# Fitting a helical minibinder to MraZ

A surface that mixes oily side chains with charged ones poses a chemical problem: a binder must cover the first kind without stranding the second away from water or a polar partner. Such a site lies on the transcriptional regulator MraZ from a Clostridiales bacterium, where phenylalanines sit among lysines, arginines and acidic residues.

Target sequence: MGRDGKEWDAGVLYGEFRHTVDDKGRLSLPAKFRSKLGERVVVSKGVDKCLYVYSLKVFEAVVERLEEHASSQKEFRDFLRFFLAGSYDTEVDGHGRILIQAGHREYAGLQRDVVVIGISHRAEIWDAATYDASEETARSNFAAVAEKVDFRL

Starting binder, 71 residues: MSEIEEELEELEEKLEKMMEQLIEFIKEMKKKNGVDPPDKFSEDDQRAFRIYAQEFIDLVIAEIVLEEEEQ

Co-folded model of the target and the binder:
Amino acid sequence: MGRDGKEWDAGVLYGEFRHTVDDKGRLSLPAKFRSKLGERVVVSKGVDKCLYVYSLKVFEAVVERLEEHASSQKEFRDFLRFFLAGSYDTEVDGHGRILIQAGHREYAGLQRDVVVIGISHRAEIWDAATYDASEETARSNFAAVAEKVDFRL
Amino acid sequence: MSEIEEELEELEEKLEKMMEQLIEFIKEMKKKNGVDPPDKFSEDDQRAFRIYAQEFIDLVIAEIVLEEEEQ
């Protein structure tokens, strides 16, 4: 094990920040997220039309655990392939920007204005119009459904 | 048993249940979609796939974080 002396950074990401994607597909990360995410991040396709951003360290740890399960279960190998195929790593440049690939911009419907959200171990990137519409719908649905949902780890 | 050990045991139980659900979901997707890779599934099926993935990943991260607290 080549990890003696390493400490996994469990820093919490939170908050909502409004930014823009430039014409080259670059997006500045909120300054508060940069130290927690580090110099390389992984961008994945989110459950809804959004993108998830993980630090490379967190992503690698998750993949390692998934591979342990995949070694004994072919269904997990299929799952892992799908998850990895929708992910790519990229550098955080000297100005705190990451490149969002064209395919991922298309998936999330990113135009120009975006919302970047910290949710514990990841950031999420949403098209601002999509986020604002989704937040309104979620607020309505959440009030109706909240008593039925058991949030446990 | 310490509080952390109890929490880890609970997370492991949740992970096992989620893993069983994911396996059953994947088997259903193969029955429905044949040998097609998941990126060929309907948008609803792909979203369901991502929901299971997200829930599993969140539990894995919670376990990793809790294991580091135990150090």

The binder presents two helices joined by a loop. All structures and changes in binding described here come from computation, and none has been measured. Each step makes one or more swaps in the baseline, the best design up to that point.

## The first helix and its neighbors

If the binder is given p.Lys14Glu, it will likely bind the target about as well as before. Neither side chain at this first-helix position keeps a steady contact with MraZ, which probably explains why reversing the charge matters so little. The starting design remains the baseline.

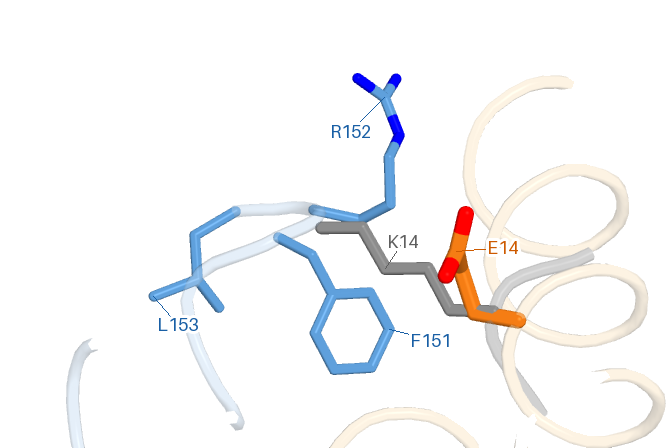
The binder's p.Lys14Glu swap with target Phe151, Arg152 and Leu153, showing the old side chain in gray, the new one in orange and target residues in blue. Only one of the repeated predictions is pictured each time, with dashes for its possible hydrogen bonds; some don't hold up in repeat predictions, and the text doesn't count them.

The double swap p.Ile26Leu/p.Gln54Gly weakens predicted binding. Leu26 rests against target Glu75 and Phe79 just as isoleucine does. On the second helix, however, Gly54 gives up glutamine's packing against target Val47 and Tyr52 and its hydrogen bond to that tyrosine. Glycine also tends to destabilize helices, so it is the likelier cause, though the swaps are not tested separately. Neither is kept.

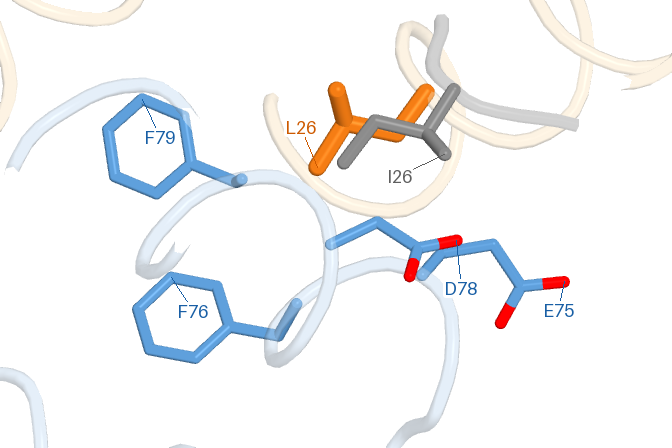
The binder's p.Ile26Leu swap with target Glu75, Phe76, Asp78 and Phe79.

In the presence of p.Leu22Tyr/p.Val65Tyr, modelled binding appears essentially unaffected. Tyr22 retains leucine's contacts with target Phe76 and Phe79 and adds a hydrogen bond to the backbone of Glu75. Tyr65, late in the second helix, trades target Trp8 for His121. Meanwhile, the salt bridge from binder Lys30 to target Asp78 disappears. Gains and losses may cancel, and the baseline stands.

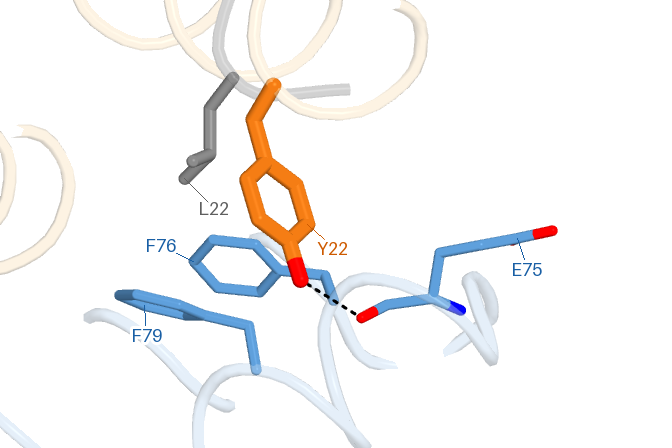
The binder's p.Leu22Tyr swap with target Glu75, Phe76 and Phe79.

## The second helix and the loop

The reading on p.Arg50Tyr/p.Phe56Leu is probably a large gain in predicted affinity. Arg50 lies against target Val47, Phe82 and Tyr107, hydrogen bonding to the last. Tyr50 loses that bond and the Phe82 contact but reaches target Lys45, which also gains a salt bridge with binder Asp39. A neutral ring plausibly suits the neighborhood of a lysine better than another positive charge does.

Farther along the helix, Leu56 keeps phenylalanine's contacts with target Leu66 and Phe76 while exchanging His69 for Phe79. It may fit more easily among the target's rings. The credit cannot be divided, and both swaps enter the baseline.

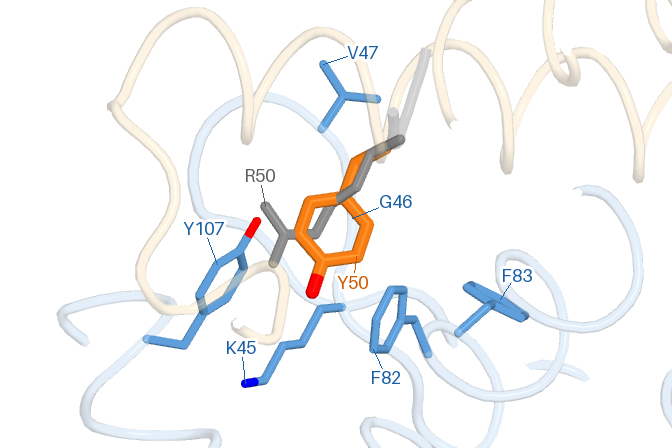
The binder's p.Arg50Tyr swap with target Lys45, Gly46, Val47, Phe82, Phe83 and Tyr107.

The p.Lys30Tyr/p.Tyr50Arg form of the binder is predicted to grip the target less tightly. At the end of the first helix, Tyr30 replaces a salt bridge to target Asp78 with a hydrogen bond. Arg50 touches the same target residues as tyrosine and regains its bond to Tyr107, but binder Asp39 no longer pairs with target Lys45. The result fits a preference for an uncharged ring at 50, although Tyr30 may share the blame. The baseline keeps Lys30 and Tyr50.

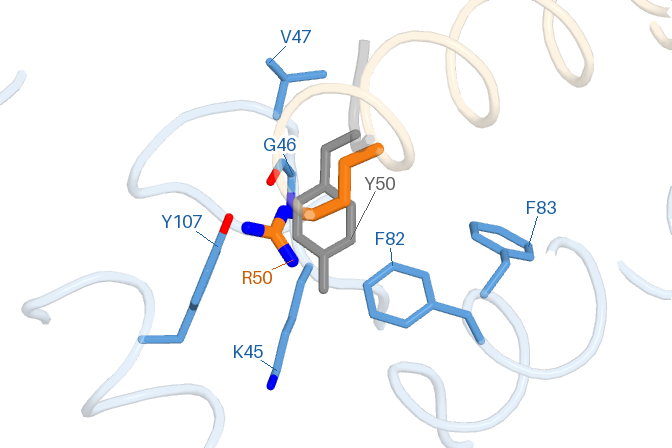
The binder's p.Tyr50Arg swap with target Lys45, Gly46, Val47, Phe82, Phe83 and Tyr107.

Given p.Asp39Glu, the binder is expected to bind much as the baseline does. Either acid forms a salt bridge from the loop to target Lys45, so the extra methylene seems to offer nothing new. Asp39 stays.

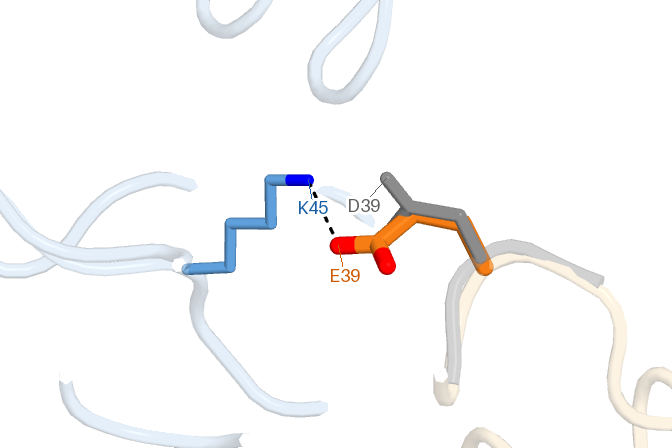
The binder's p.Asp39Glu swap with target Lys45.

The pair p.Ile23His/p.Tyr50Ile lowers computed affinity. His23 leaves isoleucine's place against target Gln73 and Glu75 for Phe79, and binder Met19 and Leu22 lose touch with target Phe76. Ile50 covers target Lys45, Gly46 and Val47 but falls short of Tyr107. Removing the charge at 50 may therefore be insufficient without the reach of a ring, though the disturbed first helix could equally explain the loss. Both swaps are discarded.

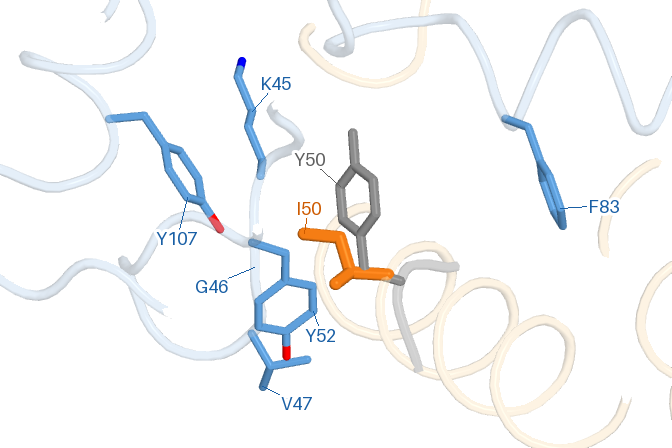
The binder's p.Tyr50Ile swap with target Lys45, Gly46, Val47, Tyr52, Phe83 and Tyr107.

## Around the target's phenylalanines

With p.Tyr52Val/p.Leu56Met, predicted binding appears diminished. The binder's Tyr52 has no lasting target contact, and valine there only grazes target Phe79. Met56 still meets target Leu66 and Phe76 but misses Phe79, as the original phenylalanine does. Leucine's branched shape may suit this spot best, although valine, a poorer helix former, could also contribute. The baseline is retained.

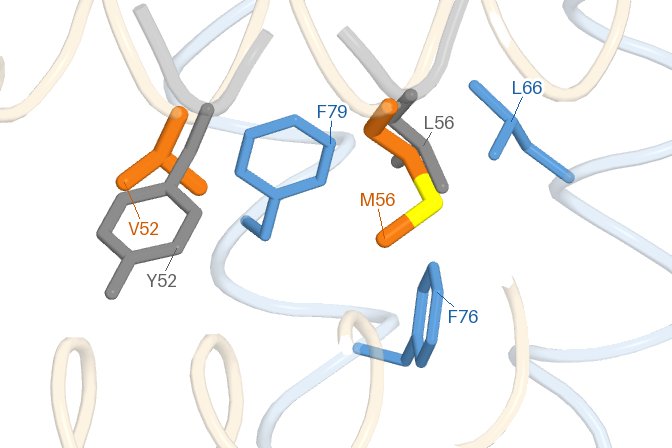
The binder's p.Leu56Met and p.Tyr52Val swaps with target Leu66, Phe76 and Phe79.

For p.Met19Val/p.Glu69Asp, the prediction is probably no real difference in affinity. The shorter Val19 keeps target Phe76 but loses His69, and neither acid at binder position 69 engages the target steadily. The bridge from binder Asp39 to target Lys45 also lapses, suggesting that it is dispensable. Neither swap carries forward.

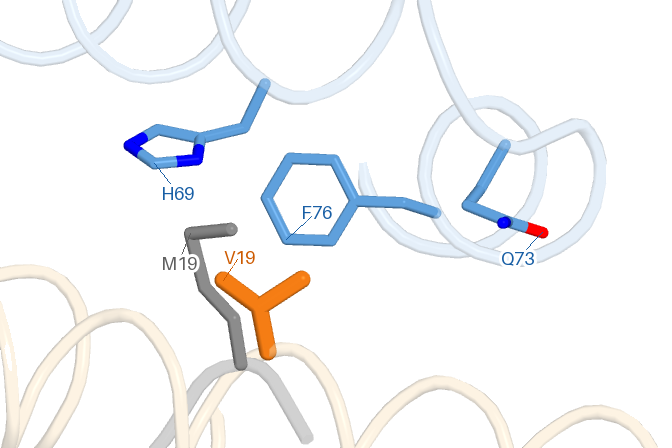
The binder's p.Met19Val swap with target His69, Gln73 and Phe76.

## Along the second helix

The p.Gln54Leu/p.Ile64Tyr form holds the target far less tightly in the model. In the baseline, Gln54 packs against target Val47, Tyr52 and Arg122 and hydrogen bonds to the latter two. Leu54 still packs against the target's strands but cannot make these bonds, which may leave polar groups covered and unpaired. Tyr64 keeps isoleucine's contact with target Ala61 but loses Val62, so its bulk may add to the damage. Both swaps are rejected.

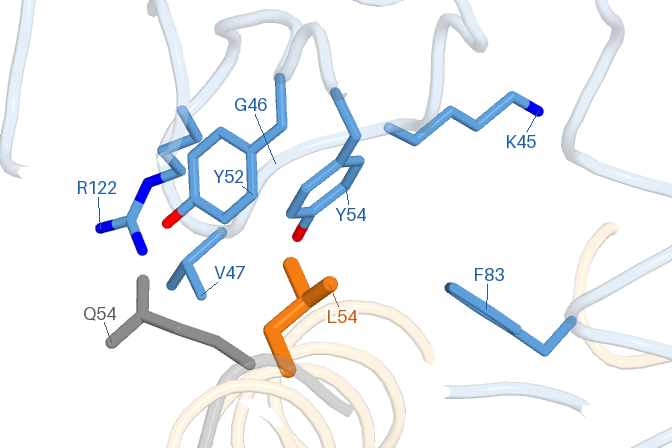
The binder's p.Gln54Leu swap with target Lys45, Gly46, Val47, Tyr52, Tyr54, Phe83 and Arg122.

If the binder receives p.Val65Ile/p.Glu68Met, its predicted affinity will hardly move. Both positions continue to lean on target Trp8, and Ile65 also reaches His121. Extra hydrophobic surface at this end of the helix seems to earn little, and the baseline is unchanged.

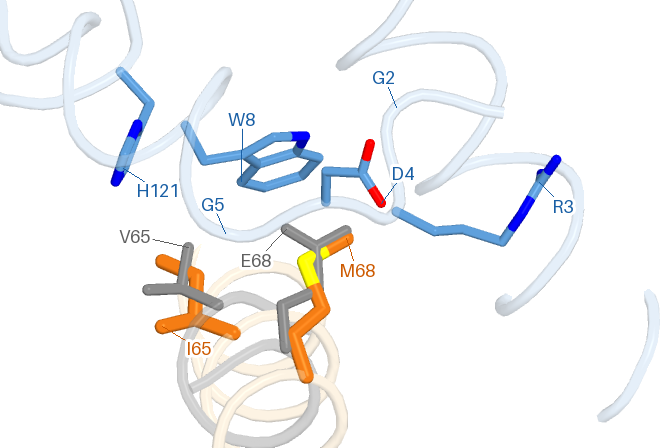
The binder's p.Val65Ile and p.Glu68Met swaps with target Trp8, His121 and residues Gly2 to Gly5.

## Where both helices meet the target

The single swap p.Leu15Phe leaves computed binding about as it is. The first-helix ring keeps leucine's contact with target His69 and adds Leu66, but binder Leu56 loses its own contact with Leu66. One side chain may simply be displacing another, and Leu15 stays.

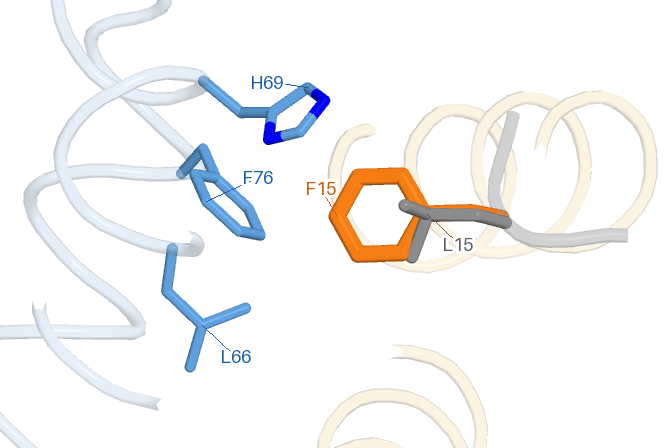
The binder's p.Leu15Phe swap with target Leu66, His69 and Phe76.

In the presence of p.Ala53Gln, predicted binding appears enhanced. Ala53, on the second helix, touches target Phe79 and Phe83. Glutamine preserves both contacts and extends its amide to hydrogen bond with the backbone of target Lys45. It plausibly succeeds by serving both kinds of surface, with methylenes beside the rings and a polar tip at the strand. This swap is made alone, so the gain belongs to it, and Gln53 joins the baseline.

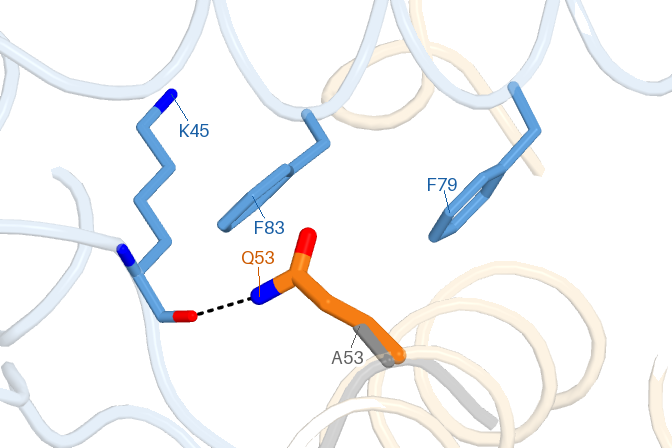
The binder's p.Ala53Gln swap with target Lys45, Phe79 and Phe83.

The reading on p.Met19Ile is probably no change in modelled affinity. Isoleucine touches target His69 and Phe76 as methionine does. Together with the earlier valine, this suggests that the position accepts several aliphatic shapes. Met19 remains.

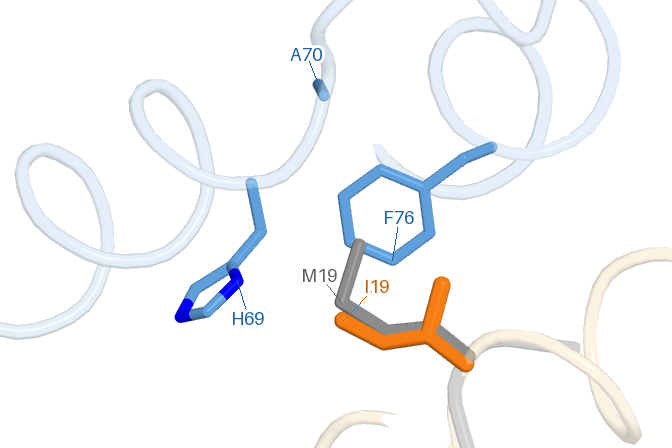
The binder's p.Met19Ile swap with target His69, Ala70 and Phe76.

## The charged rim

The p.Ile4Thr/p.Glu63Met form is expected to grip the target about as tightly as the baseline. Binder position 4 stays clear of MraZ with either residue. Met63 only brushes target Arg65, where glutamate forms a salt bridge. That bridge may be worth little because water competes for charges at an interface's edge. Neither swap is adopted.

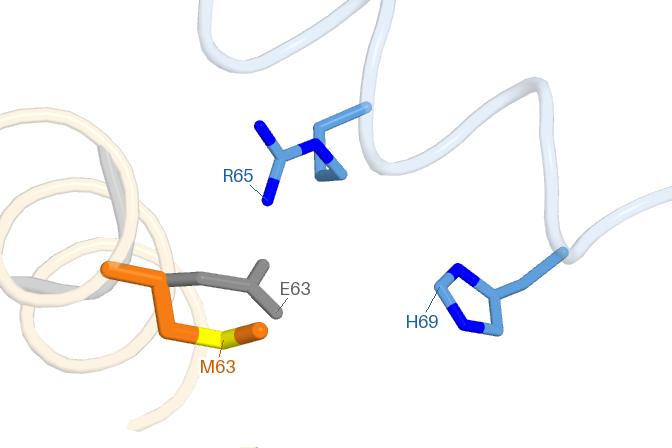
The binder's p.Glu63Met swap with target Arg65 and His69.

Given p.Lys30Arg/p.Ile57Val, the binder will likely show much the same affinity. Arg30 keeps the salt bridge to target Asp78 and adds one to Glu75, but like lysine it sits near the positive charge of target Lys74, which may offset the benefit. Val57 preserves isoleucine's packing against target Tyr54, Val62 and Phe83. The baseline holds.

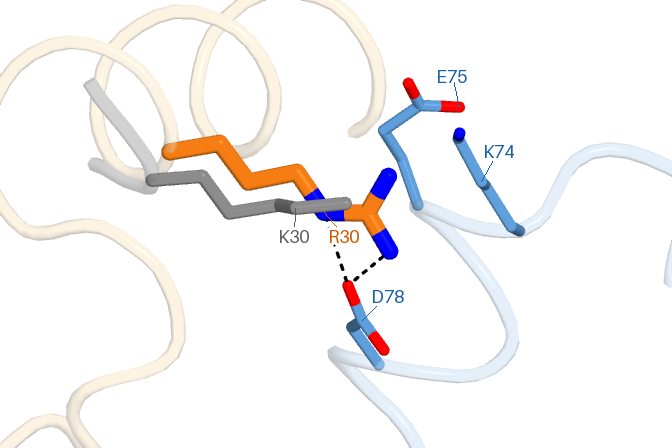
The binder's p.Lys30Arg swap with target Lys74, Glu75 and Asp78.

## What MraZ asks of a binder

The best design overall carries p.Arg50Tyr/p.Ala53Gln/p.Phe56Leu. It is predicted to bind far better than the starting design, with a confidently modelled interface.

Final binder: MSEIEEELEELEEKLEKMMEQLIEFIKEMKKKNGVDPPDKFSEDDQRAFYIYQQELIDLVIAEIVLEEEEQ

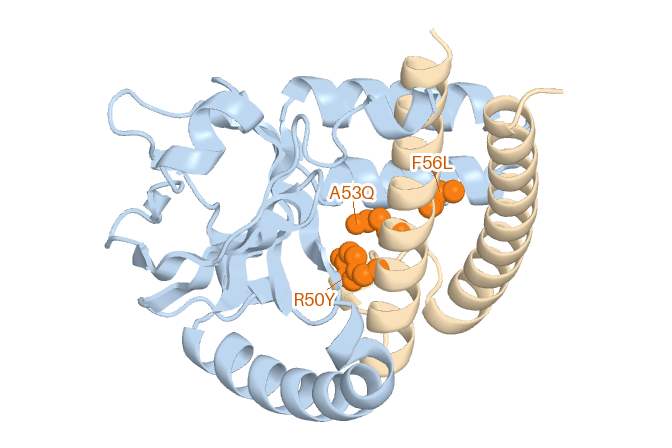
The final complex, with the target in pale blue, the binder in pale orange and side chains that differ from the start as orange spheres.

The predictions favor a hydrophobic face over the target's Phe76, Phe79, Phe82 and Phe83, supplied by binder positions 19, 22, 26, 49, 56 and 57. Leucine is the preferred residue at 56, while 19 and 57 tolerate smaller aliphatic side chains.

Toward the target's strands, they favor tyrosine at binder position 50, spanning target Lys45, Val47 and Tyr107. They also favor two binder glutamines: Gln53 bonding to the backbone of target Lys45, and Gln54 bonding to target Tyr52 and Arg122. Only the benefit of Gln53 is shown in isolation, and the preferences at 50, 54 and 56 are inferred from paired swaps.

On that evidence, the choices to avoid are arginine or isoleucine at 50, glycine or leucine at 54, and phenylalanine or methionine at 56. Adjusting peripheral salt bridges or adding hydrophobic bulk near target Trp8 brings little predicted return.